# Editing a minibinder against a universal stress protein

The target was a universal stress protein from a candidate division WOR-3 bacterium.

Target sequence: MKKILLYLNEAQKETIELALMLAQTFSSRLYVLFCLNSDKIKDEETKDRLEDEGWQKLYDVEEKAFQREIKVSLLFFEGKPENLIYELTKSYEVDTIILNSLAELNLLELINKNKAKTIILK

Starting binder sequence: MSEEEREELREFLEELAEGLEREIERIAEQIREIDRIAQEVLRSYAENGGENAEEVAAILEVLGSLRRFLRREQRYLLQQEALARIQANRASQ

Computed backbone of the complex, before any changes:
Amino acid sequence: MKKILLYLNEAQKETIELALMLAQTFSSRLYVLFCLNSDKIKDEETKDRLEDEGWQKLYDVEEKAFQREIKVSLLFFEGKPENLIYELTKSYEVDTIILNSLAELNLLELINKNKAKTIILK
Amino acid sequence: MSEEEREELREFLEELAEGLEREIERIAEQIREIDRIAQEVLRSYAENGGENAEEVAAILEVLGSLRRFLRREQRYLLQQEALARIQANRASQ
């Protein structure tokens, strides 16, 4: 387990802590992904606020990773989460994906598309 | 595009992404130093019984502005790095 992708949307504290614990235990590099679904957003003020909230969530994980001496990279993208996870997993050669079951993802699509091991936490 | 040209593009994009990663890390280090300075300013203010509150607030405002600027630059570079790596991966296919 060398490279872990944490899908941050809808992630609970326990999901984030699992990702941090695994990255610390295996000396893994942690990639933290926040996805913004702009299809649901109709005005620029709401989009800016959600972007800022998403970045703040990313920064909160970065701080926790730094305190544990975990190498972390933050990723923020607009688009369909399944596509973004697939592209980023391939591009960064991620071997482990951690996500929360409440994320409303097509889990079968993710598992079938990605060679990486997927860990799903409630 | 030939296979040789694809390999050259891939290598260029990976080198670009590595350079962006290093710059992102430098910015992260600068942000941490700002946070350390801000904490020291607050600690000193508390130790002095709250003297010079207006000066302390002005210093913290300047540090906050610089921090916000650096975070904005970091966000841009993070997105450029990820795009470069995605394009490098596509060039290898």
């Amino acid at each position: 387990m060398k490279k872990i992708l944490l899908y941050l949307n809808e992630a609970q504290k326990e999901t984030i802590e699992l990702a941090l614990m695994l990255a610390q235990t295996f000396s893994s590099r942690l990639y933290v992904l926040f996805c913004l679904n702009s299809d649901k957003i109709k005005d620029e003020e709401t989009k800016d606020r959600l972007e800022d909230e998403g970045w703040q969530k990313l920064y909160d994980v970065e701080e926790k990773a730094f305190q544990r001496e975990i190498k972390v990279s933050l990723l923020f993208f607009e688009g369909k989460p399944e596509n973004l996870i697939y592209e980023l997993t391939k591009s960064y050669e991620v071997d482990t994906i951690i996500l929360n079951s409440l994320a409303e993802l097509n889990l079968l699509e993710l598992i079938n598309k990605n060679k990486a091991k997927t860990i799903i936490l409630k | 595009m030939s296979e040789e040209e694809r390999e050259e593009l891939r290598e260029f994009l990976e080198e670009l992404a590595e350079g962006l990663e290093r710059e992102i890390e430098r910015i992260a280090e600068q942000i941490r130093e700002i946070d350390r300075i801000a904490q020291e300013v607050l600690r000193s203010y508390a130790e002095n019984g709250g003297e010079n509150a207006e000066e302390v607030a002005a210093i913290l405002e300047v540090l906050g502005s610089l921090r916000r600027f650096l975070r904005r630059e970091q966000r841009y570079l993070l997105q450029q790095e990820a795009l470069a790596r995605i394009q490098a991966n596509r060039a290898s296919q």

All structures and binding effects described here were computed, and none was measured.

## Glu25Asp

Predicted affinity was higher with Glu25Asp, in the binder's first helix. Glu25 had made no lasting contact, whereas Asp25 formed a salt bridge with target Arg29, already the partner of binder Glu21. The shorter side chain probably held the same charge in a more useful place. Although binder Arg75 lost its salt bridge to target Asp52, the edit was kept.

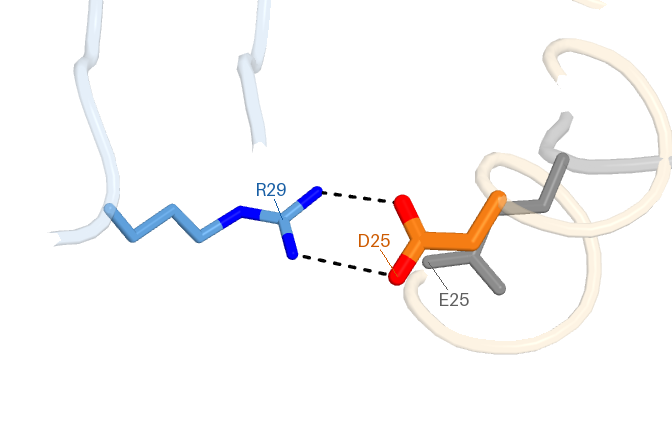
Glu25Asp beside target Arg29, with the old side chain gray, the new one orange and the target residue blue. The close-ups each come from a single predicted structure, whose polar contacts are dashed; the description keeps to bonds found in a majority of the models.

## Ala28His, Arg85Asp, Ile86Leu and Gln93His

The mutant combining Ala28His, Arg85Asp, Ile86Leu and Gln93His was expected to be a much weaker binder and was dropped. Previously, Ala28 had rested on target Phe66, Arg85 on Ser91 and Tyr92, and Ile86 on Glu87, while Gln93 had grazed Lys90. The new complex could not be modelled reliably, so neither the charge reversal nor any other edit could be singled out.

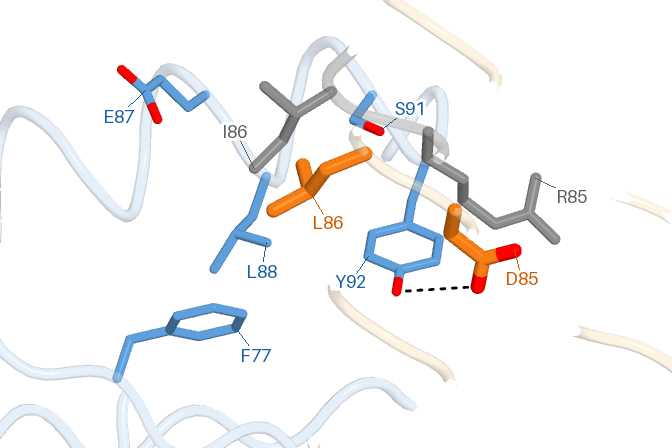
Arg85Asp and Ile86Leu with target Phe77, Glu87, Leu88, Ser91 and Tyr92.

## Asp35Ser and Gln79Glu

Asp35Ser in the first helix and Gln79Glu in the second together raised predicted affinity and were carried forward. Neither new residue held a steady contact, and Gln79's hydrogen bond to the backbone of target Phe76 disappeared. The benefit may have been indirect: binder Gln74 gained a hydrogen bond to target Glu62, while binder Leu78 and Asn89 settled against target Ser73 and Ser91, respectively.

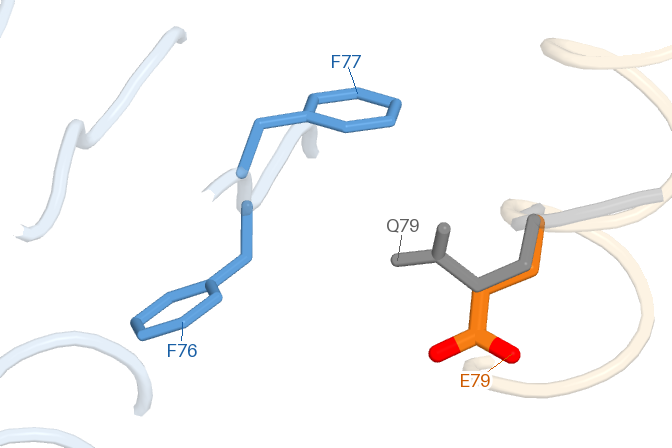
Gln79Glu near target Phe76 and Phe77.

## Leu78Asp

Leu78Asp left predicted affinity about the same and was not adopted. In the second helix, Leu78 had lain against target Trp55, Ser73 and Leu74. Aspartate gave up Trp55 but kept the other two and hydrogen-bonded to the Leu74 backbone. A polar bond to this target strand apparently offset the lost hydrophobic contact.

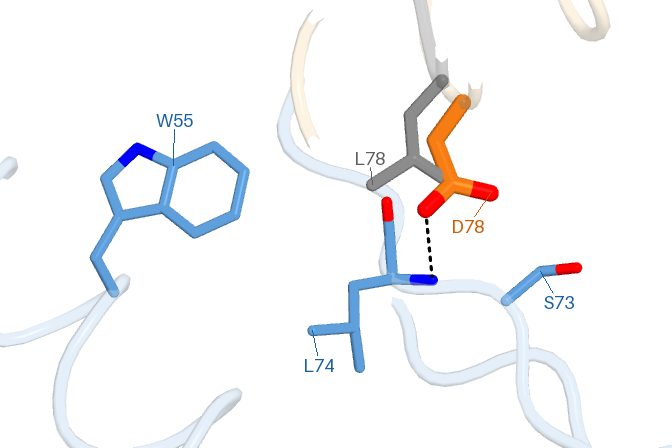
Leu78Asp with target Trp55, Ser73 and Leu74.

## Asp25Leu, Arg71His, Leu78Val and Arg85Lys

With Asp25Leu, Arg71His, Leu78Val and Arg85Lys, predicted affinity fell far below that of the best design so far, which stood. Asp25 and Arg71 had formed salt bridges with target Arg29 and Glu62, and Leu78 and Arg85 had supplied packing. Removing both charges was a plausible cause, but no dependable model of the complex emerged to confirm it.

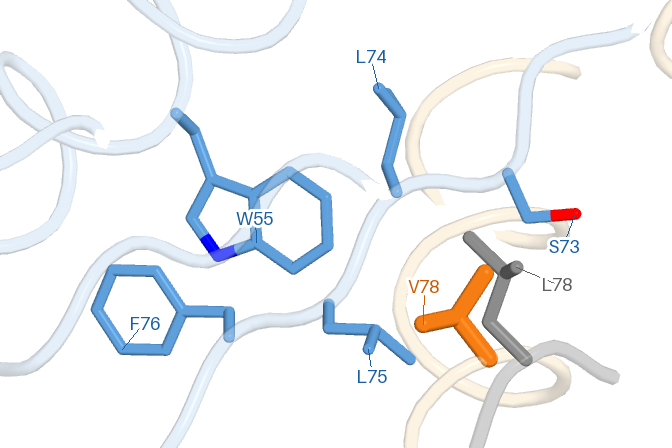
Leu78Val among target Trp55, Ser73, Leu74, Leu75 and Phe76.

## Arg71Tyr

Arg71Tyr, in the second helix, sharply lowered predicted affinity and was discarded. Arginine had both leaned on target Tyr59 and paired with Glu62, whereas tyrosine kept only the Tyr59 contact. This suggested that aromatic packing could not replace a positive charge beside the target's acidic helix.

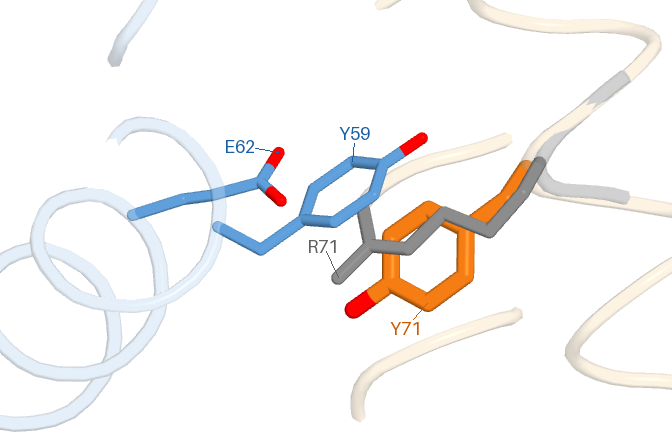
Arg71Tyr beside target Tyr59 and Glu62.

## Glu21Lys and Asn89Leu

A much weaker binder was expected from Glu21Lys with Asn89Leu, and neither was kept. Lys21 still touched target Arg29 but could not form the salt bridge that glutamate had made. Leu89 retained asparagine's contact with target Lys90 and lost Ser91. The broken charge pair seemed the likelier cause, although the edits were not separated.

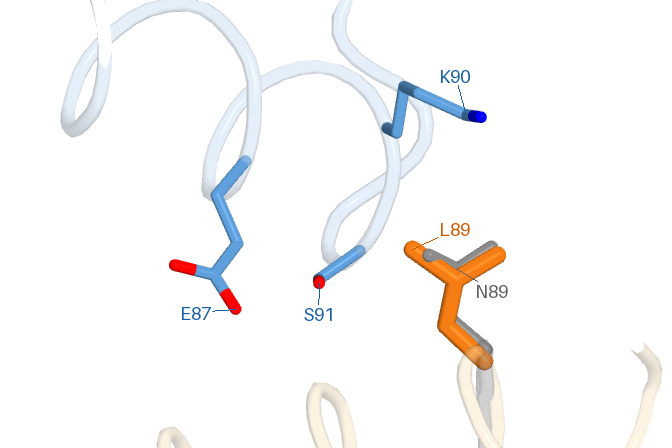
Asn89Leu with target Glu87, Lys90 and Ser91.

## Arg75Ile and Asn89Tyr

Predicted affinity was lower for Arg75Ile with Asn89Tyr, so this second-helix pair was set aside. Ile75 stayed against target Trp55 but could not reproduce arginine's hydrogen bond to Tyr59. Tyr89 kept target Lys90 and lost Ser91. Binder Gln74 and Leu78 also lost contacts, suggesting a disturbance that spread along the helix.

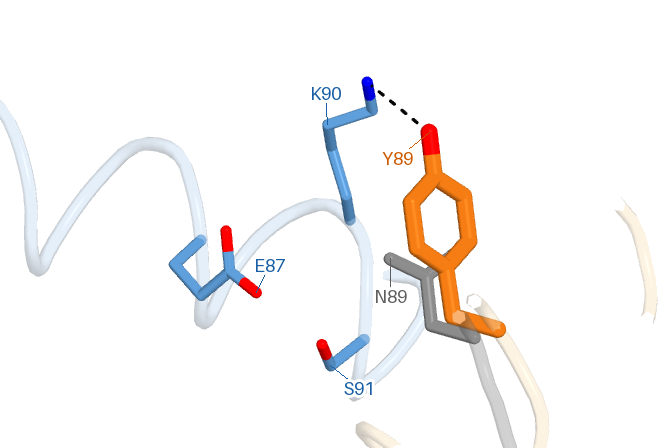
Asn89Tyr near target Glu87, Lys90 and Ser91.

## Ala82Ser

The Ala82Ser mutant was expected to be a weaker binder and was not retained. Ala82, in the second helix, had nestled against target Phe77 and Tyr92, its backbone hydrogen-bonding to Tyr92. Serine touched Phe77 and hydrogen-bonded to Tyr92 but no longer packed against the latter. A small nonpolar group probably suited this aromatic site better than a hydroxyl.

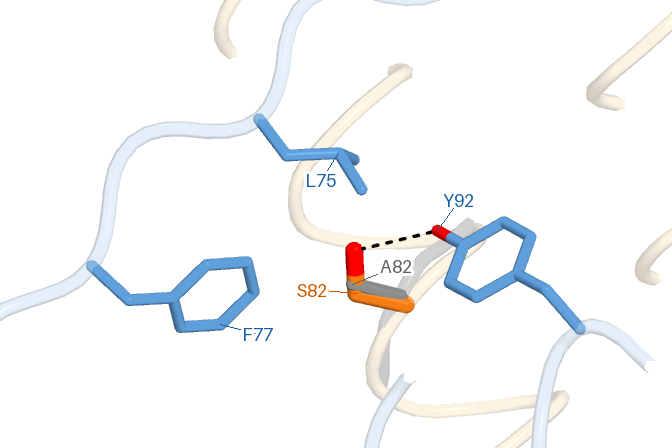
Ala82Ser with target Leu75, Phe77 and Tyr92.

## Arg75Phe

Arg75Phe gave far lower predicted affinity and was rejected. Arginine had lain along target Trp55 and hydrogen-bonded to Tyr59. Phenylalanine lacks both that flexibility and the polar tip, which may have mattered, but the mutant's placement on the target was too uncertain to reveal its contacts.

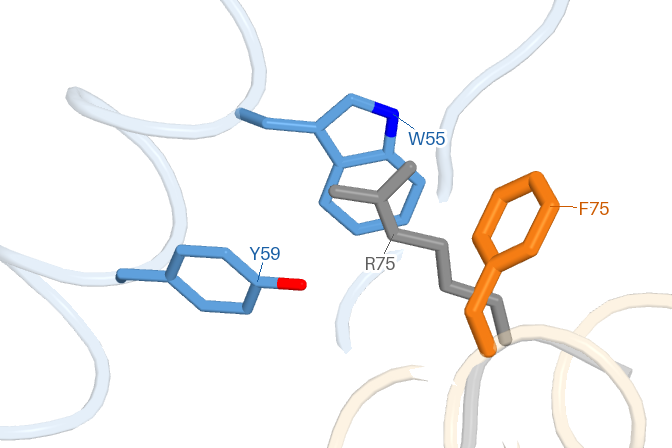
Arg75Phe beside target Trp55 and Tyr59.

## Ile31Leu

The Ile31Leu mutant was expected to be a stronger binder and became the best design so far. Ile31, in the first helix, had no persistent contact, whereas leucine reached target Phe66. Moving the branch point outward probably let the side chain fit the ring. Nearby, binder Ala28 eased away from Phe66, and binder Ser35 gained a hydrogen bond to target Glu63.

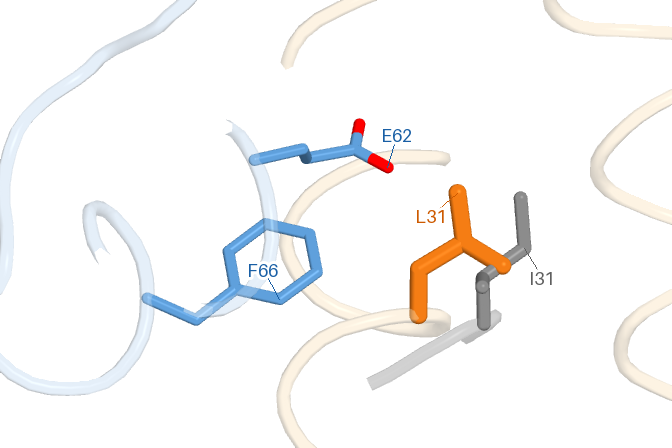
Ile31Leu with target Glu62 and Phe66.

## Arg71Trp

Arg71Trp lowered predicted affinity and was not carried forward. In the best design so far, Arg71 now paired with target Glu63 and still lay against Tyr59. Tryptophan preserved only the Tyr59 contact, again pointing to a need for positive charge.

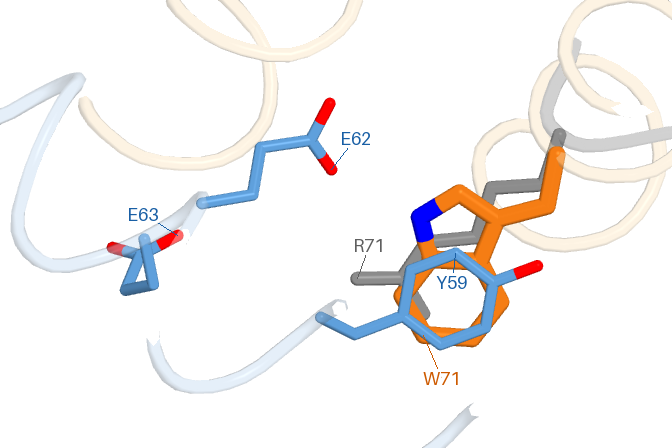
Arg71Trp near target Tyr59, Glu62 and Glu63.

## Leu42Lys, Gly64Tyr, Leu78Glu and Glu79His

Together, Leu42Lys, Gly64Tyr, Leu78Glu and Glu79His gave higher predicted affinity, and all four were kept. Binder positions 42 and 64 had no stable target contact before or after. Glu78 preserved leucine's packing against target Ser73 and Leu74 and added a hydrogen bond to the Leu74 backbone. His79 met target Phe77, where Glu79 had lacked a partner, and binder Asp25 gained a salt bridge to target Lys71. These additions plausibly helped, but no single edit could be credited.

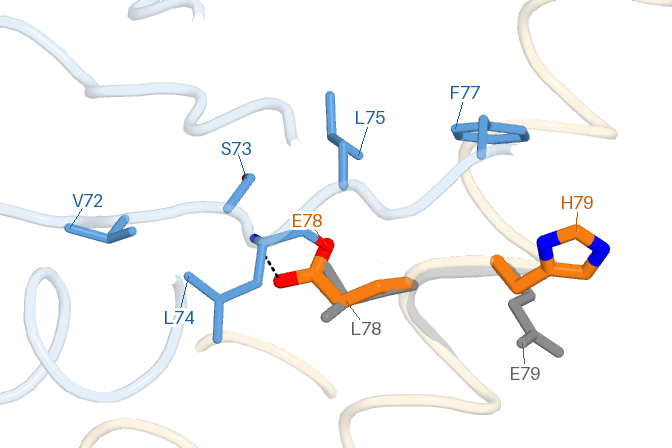
Leu78Glu and Glu79His along target Val72, Ser73, Leu74, Leu75 and Phe77.

## Leu31Phe

Predicted affinity dropped steeply with Leu31Phe, so leucine stayed. Phenylalanine failed to keep the contact with target Phe66. Binder Arg32 lost its salt bridge to target Glu69, binder Ser35 lost its bond to Glu63, and binder Arg71 switched from Glu63 to Glu62. The rigid ring probably fitted poorly and displaced its neighbours.

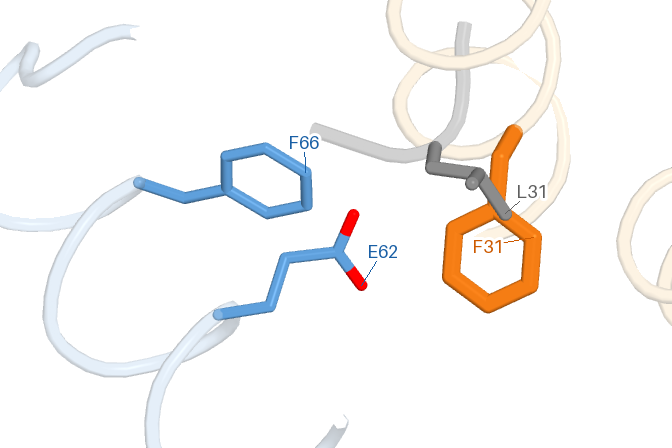
Leu31Phe beside target Glu62 and Phe66.

## Ser35His and Glu81Lys

Ser35His with Glu81Lys was expected to make a far weaker binder, and both were dropped. His35 pressed against target Glu63 and Phe66 but lost serine's hydrogen bond to Glu63. Lys81 kept glutamate's contact with target Tyr92 while bringing a positive charge close to Arg29. The lost bond, the repulsion or both may have outweighed new contacts elsewhere.

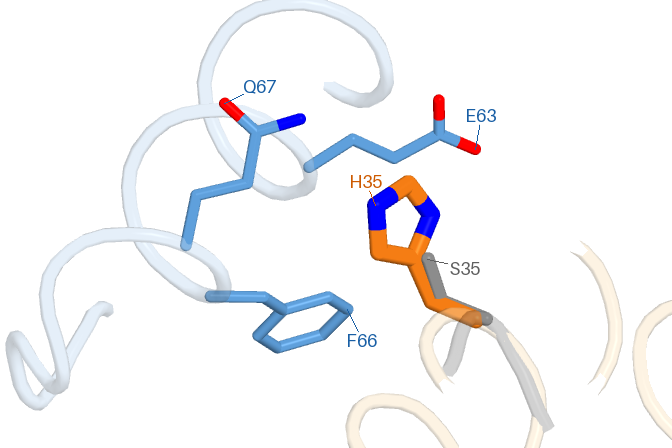
Ser35His with target Glu63, Phe66 and Gln67.

## Ala28Thr and Asn89Phe

Predicted affinity was essentially unchanged by Ala28Thr with Asn89Phe, and the pair was not adopted. Thr28 rested on target Phe66, which alanine had only brushed, and Phe89 added target Tyr86 to the existing Lys90 and Ser91 contacts. However, salt bridges from binder Asp25 and Arg32 to target Lys71 and Glu69 vanished, perhaps cancelling the extra packing.

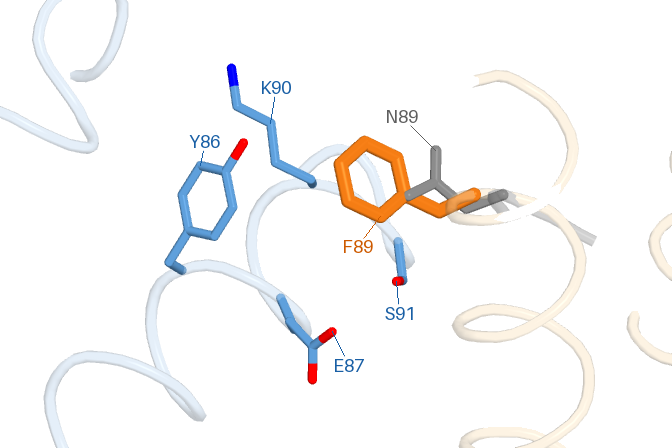
Asn89Phe among target Tyr86, Glu87, Lys90 and Ser91.

## Arg71Thr

Arg71Thr led to much lower predicted affinity and was discarded. Threonine still touched target Tyr59 but lacked arginine's salt bridge to Glu63, and binder Asp25 lost target Lys71. Small and large neutral replacements had now both fared poorly, implicating the missing charge more than size.

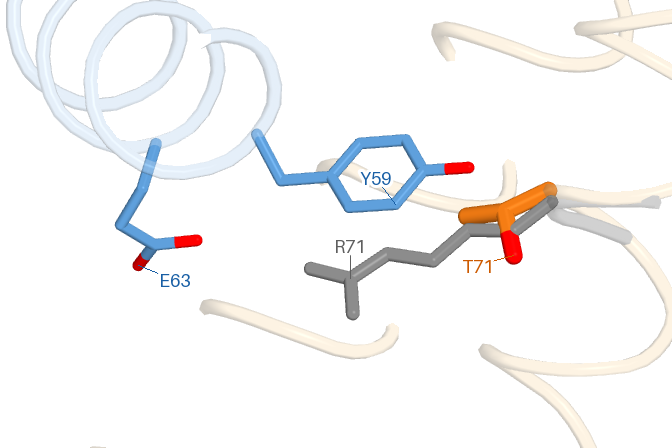
Arg71Thr beside target Tyr59 and Glu63.

## Arg32Ala, Glu78Ser, Arg85Leu and Asn89Leu

The mutant carrying Arg32Ala, Glu78Ser, Arg85Leu and Asn89Leu was expected to be a much weaker binder and was rejected. Arg32 had packed against target Phe66, hydrogen-bonded to its backbone and paired with Glu69, and alanine did none of this. Ser78 only skimmed the target strand, losing the Leu74 backbone bond. Leu85 kept arginine's partners, and Leu89 exchanged target Ser91 for Glu87. Shortening residues 32 and 78 seemed the likeliest cause, though neither edit was isolated.

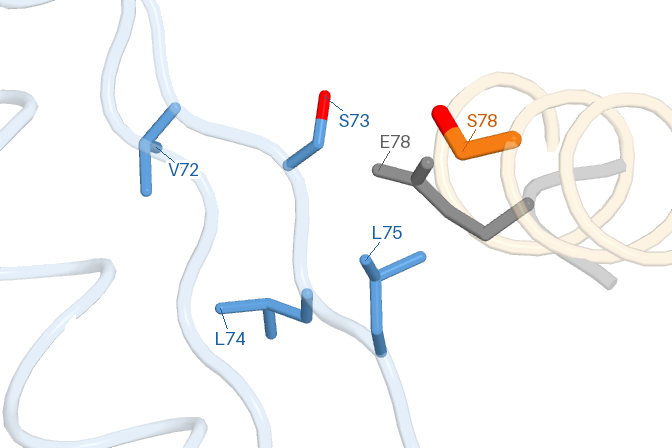
Glu78Ser along target Val72, Ser73, Leu74 and Leu75.

## Arg32Phe

Predicted affinity was far lower with Arg32Phe, so arginine remained at this first-helix position. The ring contacted target Phe66 and Glu69 but made neither arginine's backbone hydrogen bond nor its salt bridge. Binder Ser35 and Gln74 also lost their hydrogen bonds. Covering the same residues was apparently insufficient without the polar interactions.

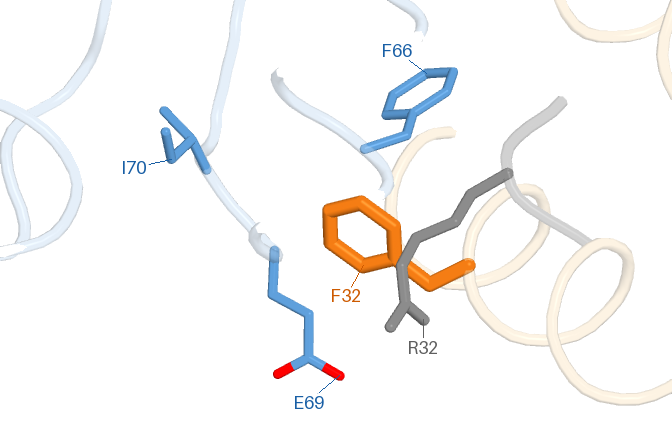
Arg32Phe with target Phe66, Glu69 and Ile70.

## The final design and what the target favored

The best design overall carried Glu25Asp, Ile31Leu, Asp35Ser, Leu42Lys, Gly64Tyr, Leu78Glu and Gln79His, the last by way of glutamate. Its predicted affinity was far higher than that of the starting binder, and its interface was modelled with confidence.

Final binder sequence: MSEEEREELREFLEELAEGLEREIDRIAEQLREISRIAQEVKRSYAENGGENAEEVAAILEVLYSLRRFLRREQRYLEHQEALARIQANRASQ

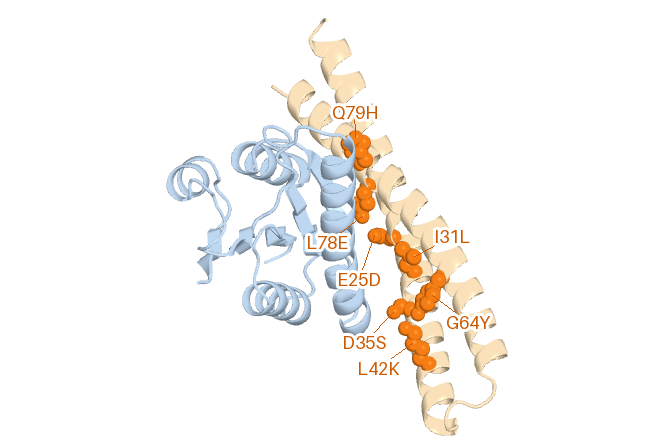
The final complex, with the target pale blue, the binder pale orange and side chains that differ from the start as orange spheres.

On the binder's first helix, the predictions favored acidic residues at 21 and 25 facing target Arg29, with aspartate at 25 also reaching Lys71. Around target Phe66, they favored leucine at 31 for packing and arginine at 32 for its bonds to the backbone and Glu69. A small polar serine at 35 supplied a hydrogen bond to target Glu63.

On the second helix, they favored arginines at 71 and 75, each combining contact on a target aromatic ring with a salt bridge or hydrogen bond, and alanine at 82 against target Phe77 and Tyr92. Glutamate at 78 bonded to the target Leu74 backbone and histidine at 79 met Phe77, although both were favored only within a group of edits. Binder Gln74, Glu81, Arg85, Ile86, Asn89 and Arg90 completed the interface at target Glu62 and the helix spanning Glu87 to Tyr92.

The predictions argued against neutral replacements for binder Arg32, Arg71 or Arg75, even aromatic ones, and against phenylalanine at 31 or serine at 82. Less certainly, since these came with other edits, they disfavored lysine at 21 or 81 near target Arg29. Overall, they favored added packing when the surrounding salt bridges and hydrogen bonds survived.